# Side-chain replacements in a minibinder for a bacterial eCIS core domain-containing protein

A methionine sits at the middle of the binding site on the target, a bacterial eCIS core domain-containing protein. Its long, flexible side chain belongs to a helical stretch rich in valine and leucine, with an arginine toward each end. The starting design is a minibinder of 88 residues.

Target sequence: MNGVRIIERSWLARVARRNLRVKRVAMVLGGTIHLSGATREEFLQSDAWVAHELAHLEQFRRYGIVRFVMLYLLESARHGYHHNRFEVAARQAERVASSAKER

Starting design: SDEERKRKTRKLKASVAGPVQELKDAAAEFGDEEARAAIAEFDRDVDTPLDDALAGKITYEELTVALLGATVKILLFMMRKQAEKAAQ

Modelled complex:
Amino acid sequence: MNGVRIIERSWLARVARRNLRVKRVAMVLGGTIHLSGATREEFLQSDAWVAHELAHLEQFRRYGIVRFVMLYLLESARHGYHHNRFEVAARQAERVASSAKER
Amino acid sequence: SDEERKRKTRKLKASVAGPVQELKDAAAEFGDEEARAAIAEFDRDVDTPLDDALAGKITYEELTVALLGATVKILLFMMRKQAEKAAQ
């Protein structure tokens, strides 16, 4: 996790947490992971959760903020959140991390 | 700097051209005059801030916000149209 910025009690993540009505949220914007309802330590203990958000960091790095957000929203409008190709890729990263841990 | 802003703006314009066209194509599927008007407005919502940023009338950061706002606006239009279609 060296070089990755993590912000605890992020107002941006808090807005998302309230709208989604969930107990904890991590969300990536640009090169920063924003947390609400979870501490840095709680987040870092979950290899699957960390892998998920790192996938989004790489997507932001690859596409840039504006292009990625446009593509992400269009993908969600076309296929829904679950089948959004960027979320599919992030869940695949979770599975790879979970498999590596079991070994 | 002025030259850095212009360079970044041209690069951003090129990078969003694909998603811009995809959004227009999706809106065009509704096929009516309201959709054509929304697409024309979206074209202005994208082109105006790009031109303004090249001319130095707005910052690169203001440009990025404007482009994301344009994207949300046309997506909300399409969501409303889809809801109307589902209620028919």

Every structure and outcome described here is computed, and none has been measured.

At the start, the binder meets the target with helices 1 and 3. Binder residues V16, P19 and T71 surround the central methionine, target M70, and P19 also touches target L71. At one end, binder L12, T64, L67 and L68 gather around target V66, while binder S15 makes a backbone hydrogen bond with target R67. At the other, binder L75 rests on target L73, and binder E22 lies against target L74 and forms a salt bridge with target R78.

Each candidate is made from the template, meaning the best design so far, and is compared with it.

## 1. V16→G and E22→M

The first candidate carries V16→G and E22→M in helix 1, and it underperforms the starting design in silico. No reliable pose is predicted. Glycine removes the side chain that touches target M70 and tends to loosen helices, while methionine cannot form the salt bridge with target R78. Either loss could be responsible.

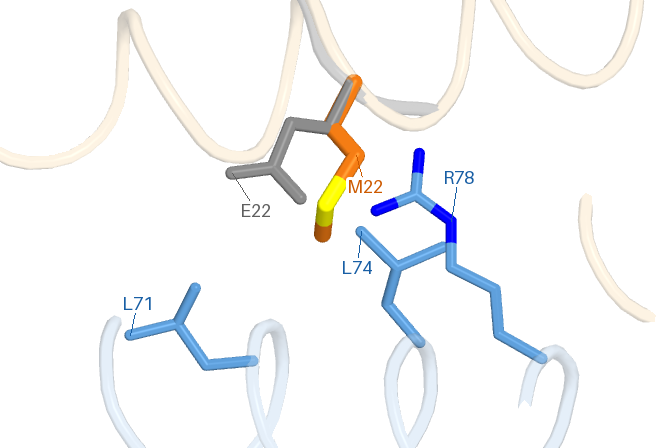
E22→M, laid onto the earlier design's pose near target L71, L74 and R78, with the old side chain in gray, the new one in orange and target residues in blue. Dashes in these pictures mark polar contacts in a single prediction; the text follows the consensus of the predictions, so the two can differ.

## 2. V20→A and T71→V

Pairing V20→A in helix 1 with T71→V in helix 3 gives a candidate that underperforms. In the template, V20 only grazes target M70 and T71 sits against it, but the candidate cannot be placed with confidence. Alanine offers less nonpolar surface, and valine keeps threonine's shape without its hydroxyl. The two effects cannot be separated here.

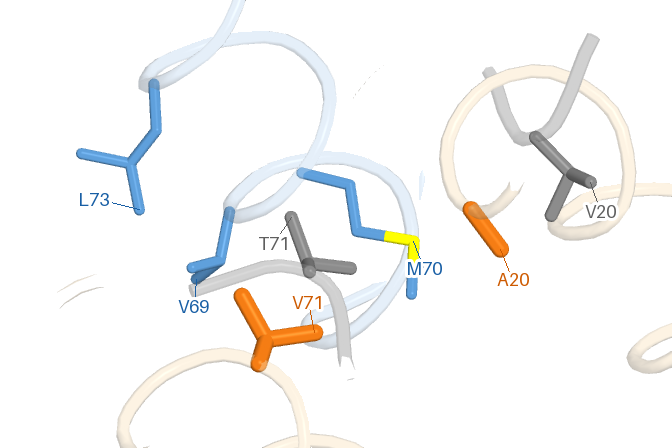
T71→V and V20→A beside target V69, M70 and L73.

## 3. P19→R and T71→S

With P19→R and T71→S, the design underperforms in silico, so the starting design remains the template. Both original residues contact target M70, and the prediction finds no dependable arrangement once they change. Arginine may be unwelcome on a nonpolar patch near the positive charge of target R67, or serine may lack a useful methyl group.

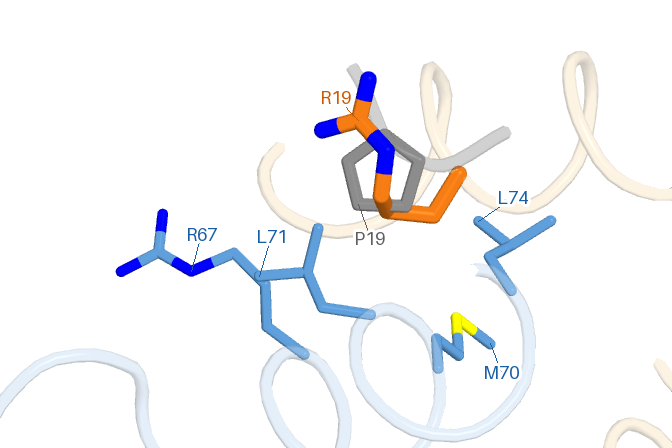
P19→R among target R67, M70, L71 and L74.

## 4. L23→F and L75→M

The replacements L23→F in helix 1 and L75→M in helix 3 together outperform the template by a wide margin. Where L23 hardly reaches target M70 and L74, F23 lies against both. M75 keeps leucine's contact with target L73 and extends to A77, and binder V20 now settles onto target M70.

Greater reach from both helices plausibly covers the nonpolar surface more fully, though this candidate does not show how the credit divides. Both replacements are carried forward.

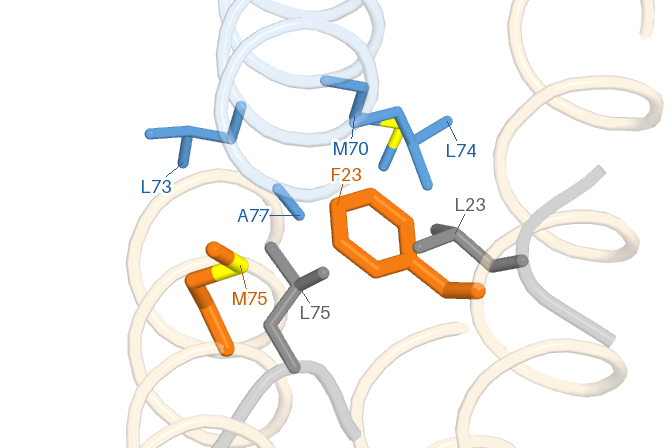
L23→F and L75→M with target M70, L73, L74 and A77.

## 5. T71→F

On its own, T71→F underperforms badly in silico. The template's small threonine fits against target M70, whereas the phenylalanine version yields no trustworthy pose. The likely reading is that the middle of the interface has too little room for a ring.

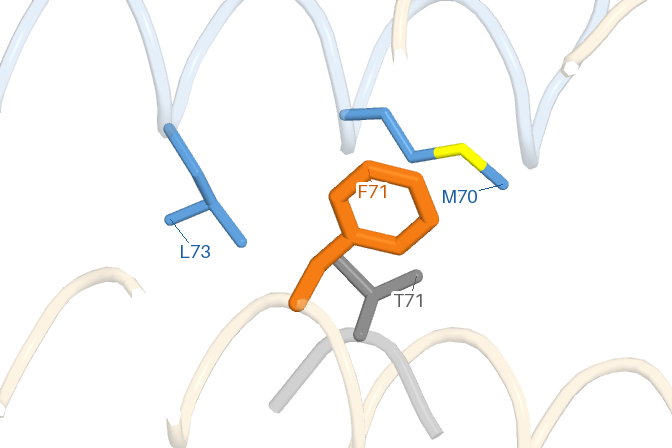
T71→F next to target M70 and L73.

## 6. F23→V

The F23→V candidate underperforms the template. Phenylalanine spans target M70 and L74, but valine holds no consistent contact, probably because it is too short. Binder M75 picks up target L74, apparently without making up the difference, and F23 stays.

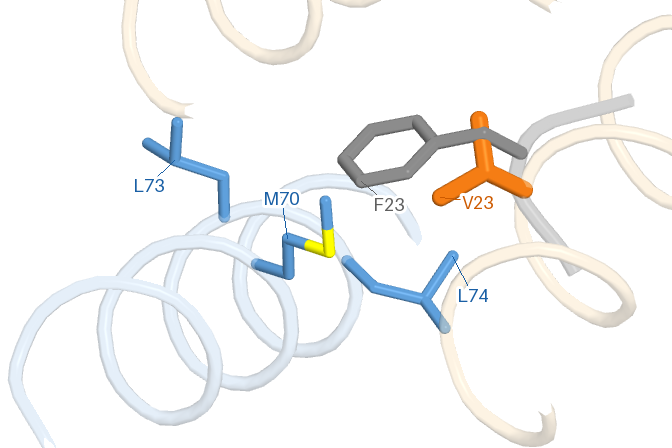
F23→V facing target M70, L73 and L74.

## 7. V16→I

Adding one carbon in helix 1 through V16→I produces a candidate that outperforms the template in silico. V16 at this stage touches target V66, R67 and M70, while I16 touches only R67 and M70, so the contacts alone do not explain the gain. Isoleucine may fill the space more snugly, and it generally suits a helix better than valine. I16 joins the template.

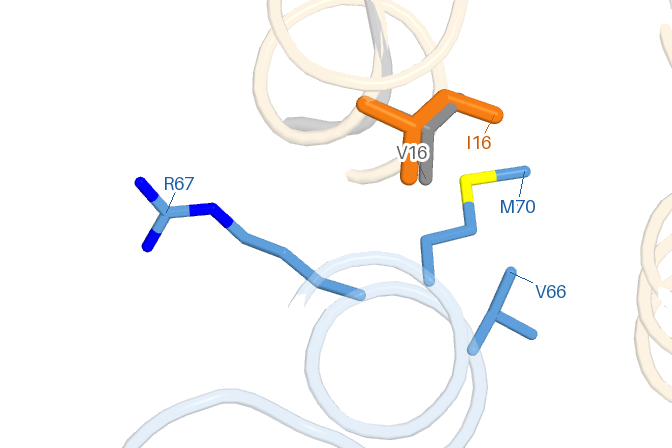
V16→I alongside target V66, R67 and M70.

## 8. F23→M

F23→M performs about level with the template. Methionine reaches target M70 and L74 just as the ring does, although binder M75 loses touch with target A77. A nonpolar side chain of sufficient length seems to serve here, aromatic or not. The template keeps F23.

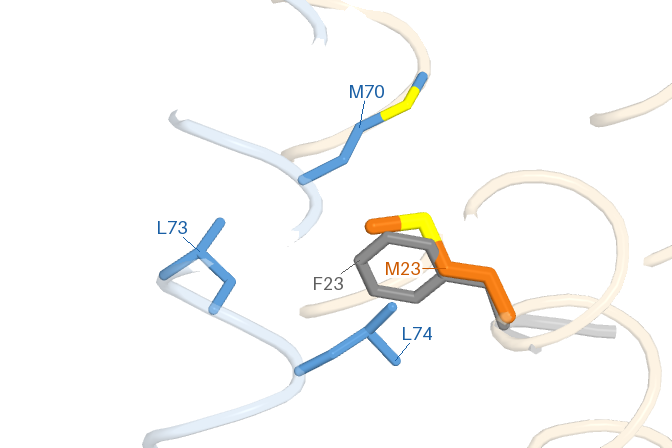
F23→M near target M70, L73 and L74.

## 9. I16→W

Making the replacement I16→W causes the design to underperform by a large margin. Isoleucine nestles against target R67 and M70, and with tryptophan the binder has no well-defined placement. The indole is presumably too bulky for a space that accommodates valine or isoleucine.

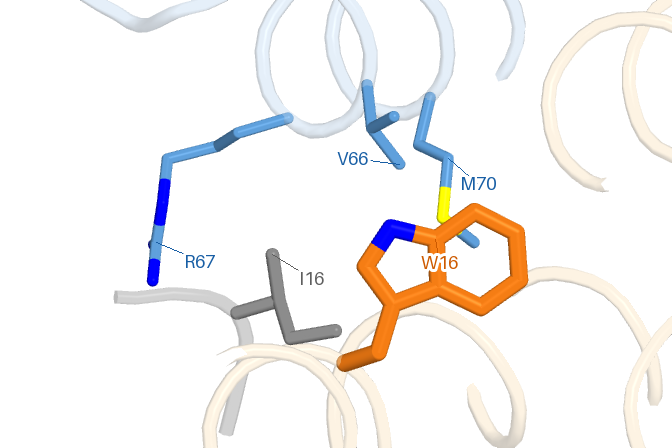
I16→W with target V66, R67 and M70.

## 10. I16→L and F23→V

Combined, I16→L and F23→V greatly underperform in silico. L16 keeps target R67 but trades M70 for V66. V23 does reach target M70 and L74 this time, yet binder S15 loses its hydrogen bond with target R67, and binder M75 leaves target A77.

F23→V is already unfavorable alone in candidate 6. Leucine's different branching may add to the cost, but its share is not isolated.

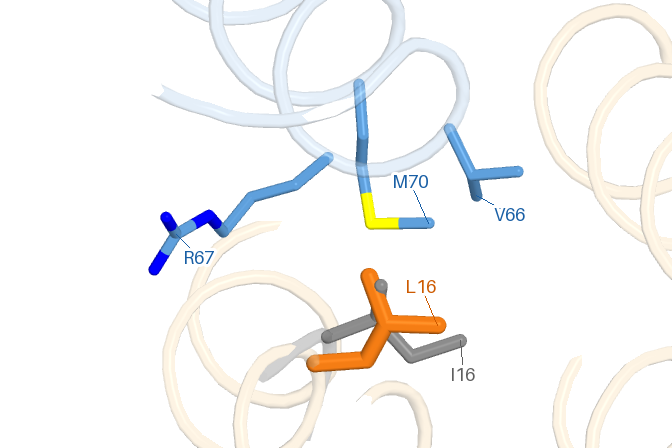
I16→L beside target V66, R67 and M70.

## 11. M75→F

A candidate bearing M75→F outperforms the template. The ring retains methionine's contacts with target L73 and A77 and adds S76. Other binder residues engage as well: F23 reaches target L73, M79 meets target A77, and Q82 forms a hydrogen bond to the backbone of that alanine.

A broad, flat side chain probably lies well over the small serine and alanine, helping more of helix 3 to settle on the target. F75 is carried forward.

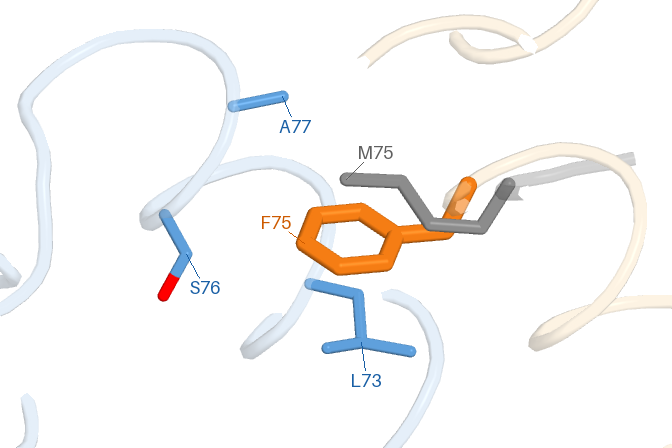
M75→F with target L73, S76 and A77.

## 12. E22→D and T71→Y

E22→D together with T71→Y underperforms severely. No credible pose remains to compare with the template, where E22 meets target L74 and R78 and T71 meets target M70. Aspartate keeps the charge but may be too short for the salt bridge. Crowding by tyrosine could be enough by itself, given the result for T71→F, so the effect of aspartate stays unknown.

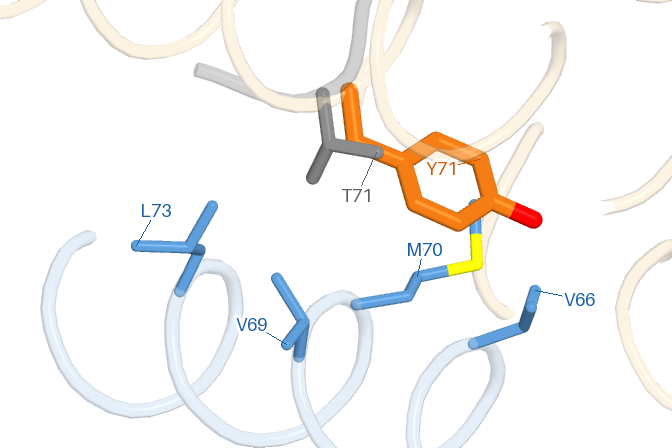
T71→Y among target V66, V69, M70 and L73.

## 13. F75→I

In silico, F75→I underperforms the template by a wide margin. Isoleucine holds target L73 but gives up S76 and A77. The supporting contacts also disappear, both from binder F23 to target L73 and from binder M79 and Q82 to target A77. Nonpolar character alone appears insufficient when the side chain is this compact.

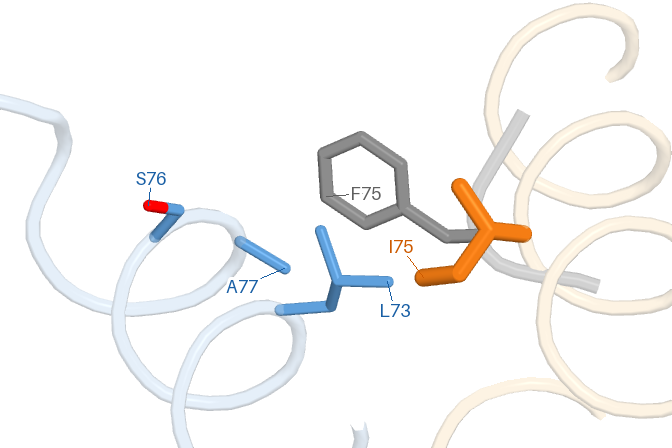
F75→I near target L73, S76 and A77.

## 14. F75→W

The F75→W candidate roughly matches the template. Tryptophan no longer rests on target S76 or A77, but it stays on L73 and forms a hydrogen bond to that residue's backbone. The new bond, which an indole NH can supply, may offset the lost packing. F75 is retained.

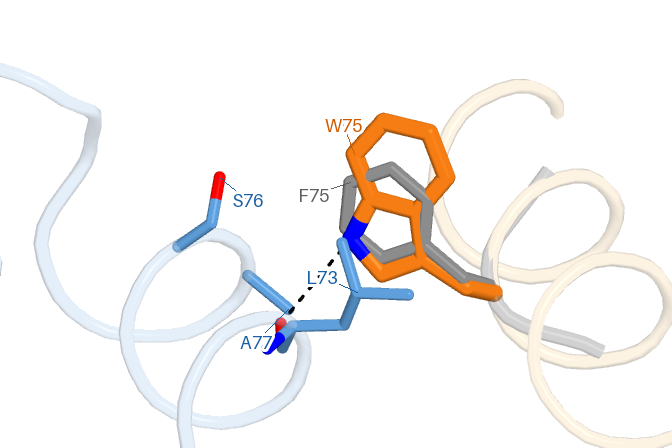
F75→W alongside target L73, S76 and A77.

## 15. T71→W

With T71→W, the design underperforms heavily. Threonine touches only target M70, whereas tryptophan contacts V66, V69 and M70 and hydrogen-bonds to the V66 backbone. Meanwhile, binder S15 and I16 lose their hold on target R67, and binder L68 comes off target V66.

The large ring seems to gain its contacts by displacing its neighbors. A residue can look better connected while the interface as a whole suffers.

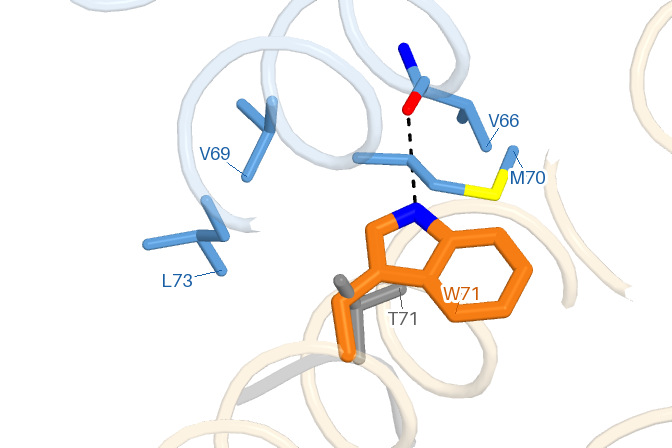
T71→W with target V66, V69, M70 and L73.

## 16. L68→Y

The helix 3 replacement L68→Y strongly underperforms in silico. Leucine fits against target I65, V66 and V69, of which tyrosine keeps only V69. Binder T71 gains a contact with target L73, evidently too little to compensate. A rigid ring with a polar tip probably matches this aliphatic cluster poorly.

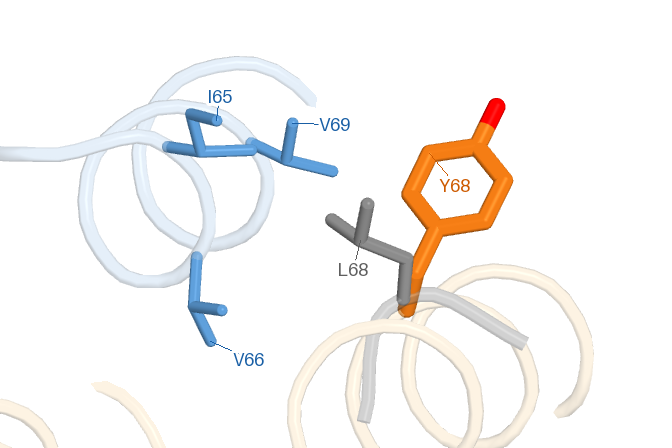
L68→Y facing target I65, V66 and V69.

## 17. S15→N

S15→N leaves performance essentially unchanged. Asparagine makes the same backbone hydrogen bond with target R67 that serine does, which suggests that either small polar residue suits this spot on helix 1. The template keeps S15.

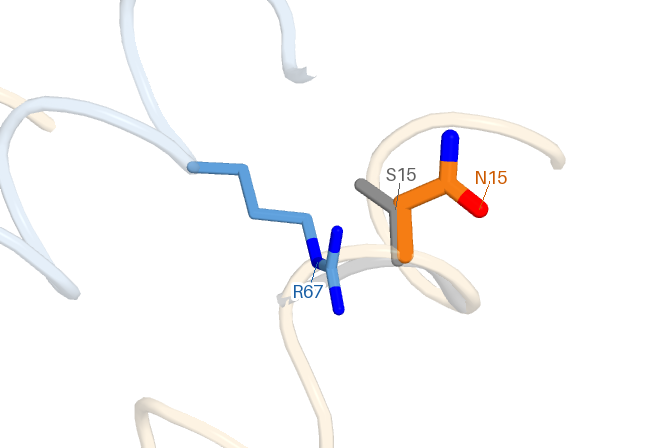
S15→N next to target R67.

## 18. L12→Q

After L12→Q, the candidate is on a par with the template. Glutamine lies against target V66 as leucine does, presumably through its methylene groups. Binder I16 gains a contact with that valine while binder T64 loses one. This edge of the interface appears to tolerate a polar group, but the replacement is not adopted.

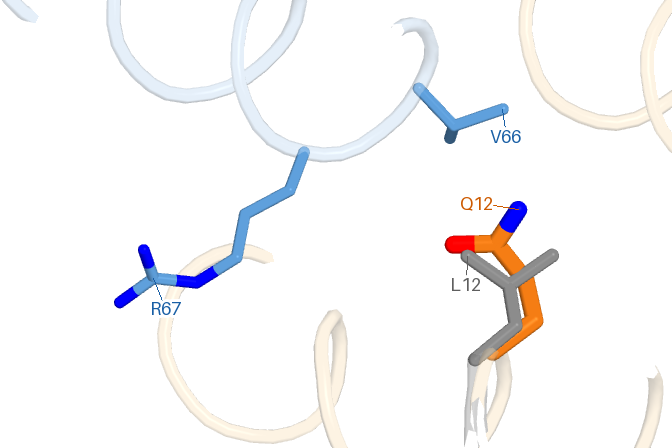
L12→Q beside target V66 and R67.

## 19. S15→E and F75→Y

The pair S15→E and F75→Y neither outperforms nor underperforms the template appreciably. E15 merely brushes target R67, without serine's hydrogen bond, and Y75 keeps target L73 and A77 but not S76. Unless the two effects cancel, the hydrogen bond is dispensable and tyrosine is a fair substitute for phenylalanine. Neither replacement is kept.

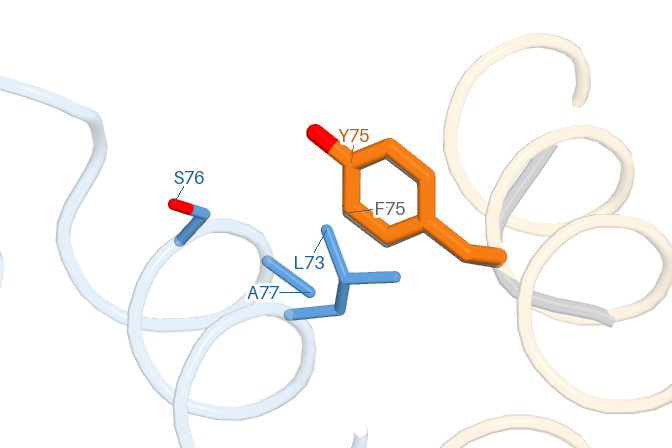
F75→Y with target L73, S76 and A77.

## The resulting design

Candidate 11 is the best of the series. It differs from the start by V16→I, L23→F and L75→F, the last by way of methionine. It far outperforms the starting design in silico, and its interface is predicted with confidence.

Final sequence: SDEERKRKTRKLKASIAGPVQEFKDAAAEFGDEEARAAIAEFDRDVDTPLDDALAGKITYEELTVALLGATVKIFLFMMRKQAEKAAQ

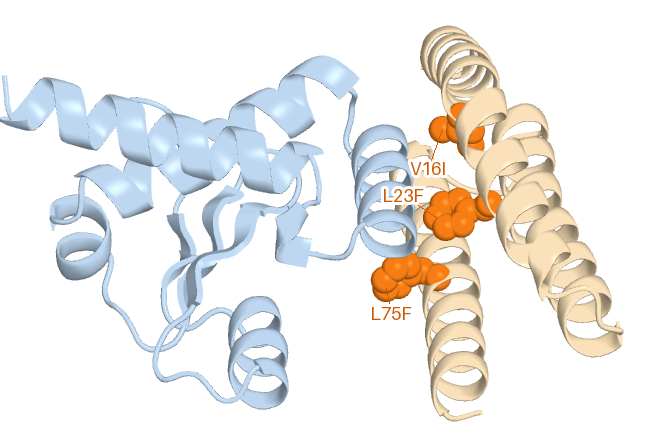
The whole final complex, with the target in pale blue, the binder in pale orange and the side chains that differ from the start as orange spheres.

## What this target wants from a binder

The predictions favor a closely fitted nonpolar surface around target M70 that continues across L73, L74 and A77. At binder position 16, isoleucine does best of the residues tried. Position 23 calls for the reach of phenylalanine or methionine. Position 75 favors an aromatic ring: phenylalanine, with tryptophan comparable and tyrosine apparently so, supported by binder M79 and Q82 at target A77.

The predictions also favor keeping the small threonine at binder position 71 and the leucine at 68, which covers target I65, V66 and V69. Binder P19, V20 and the salt-bridging E22 are reasonable to retain, although they change only in pairs and their individual importance is unresolved. Positions 12 and 15 accept the polar replacements tried.

The changes to avoid, for predicted binding, are rings at binder positions 68 and 71, tryptophan at 16, and short, β-branched side chains such as valine at 23 or isoleucine at 75. Extra bulk appears to help where it reaches uncovered target surface and to hurt where the fit is already close.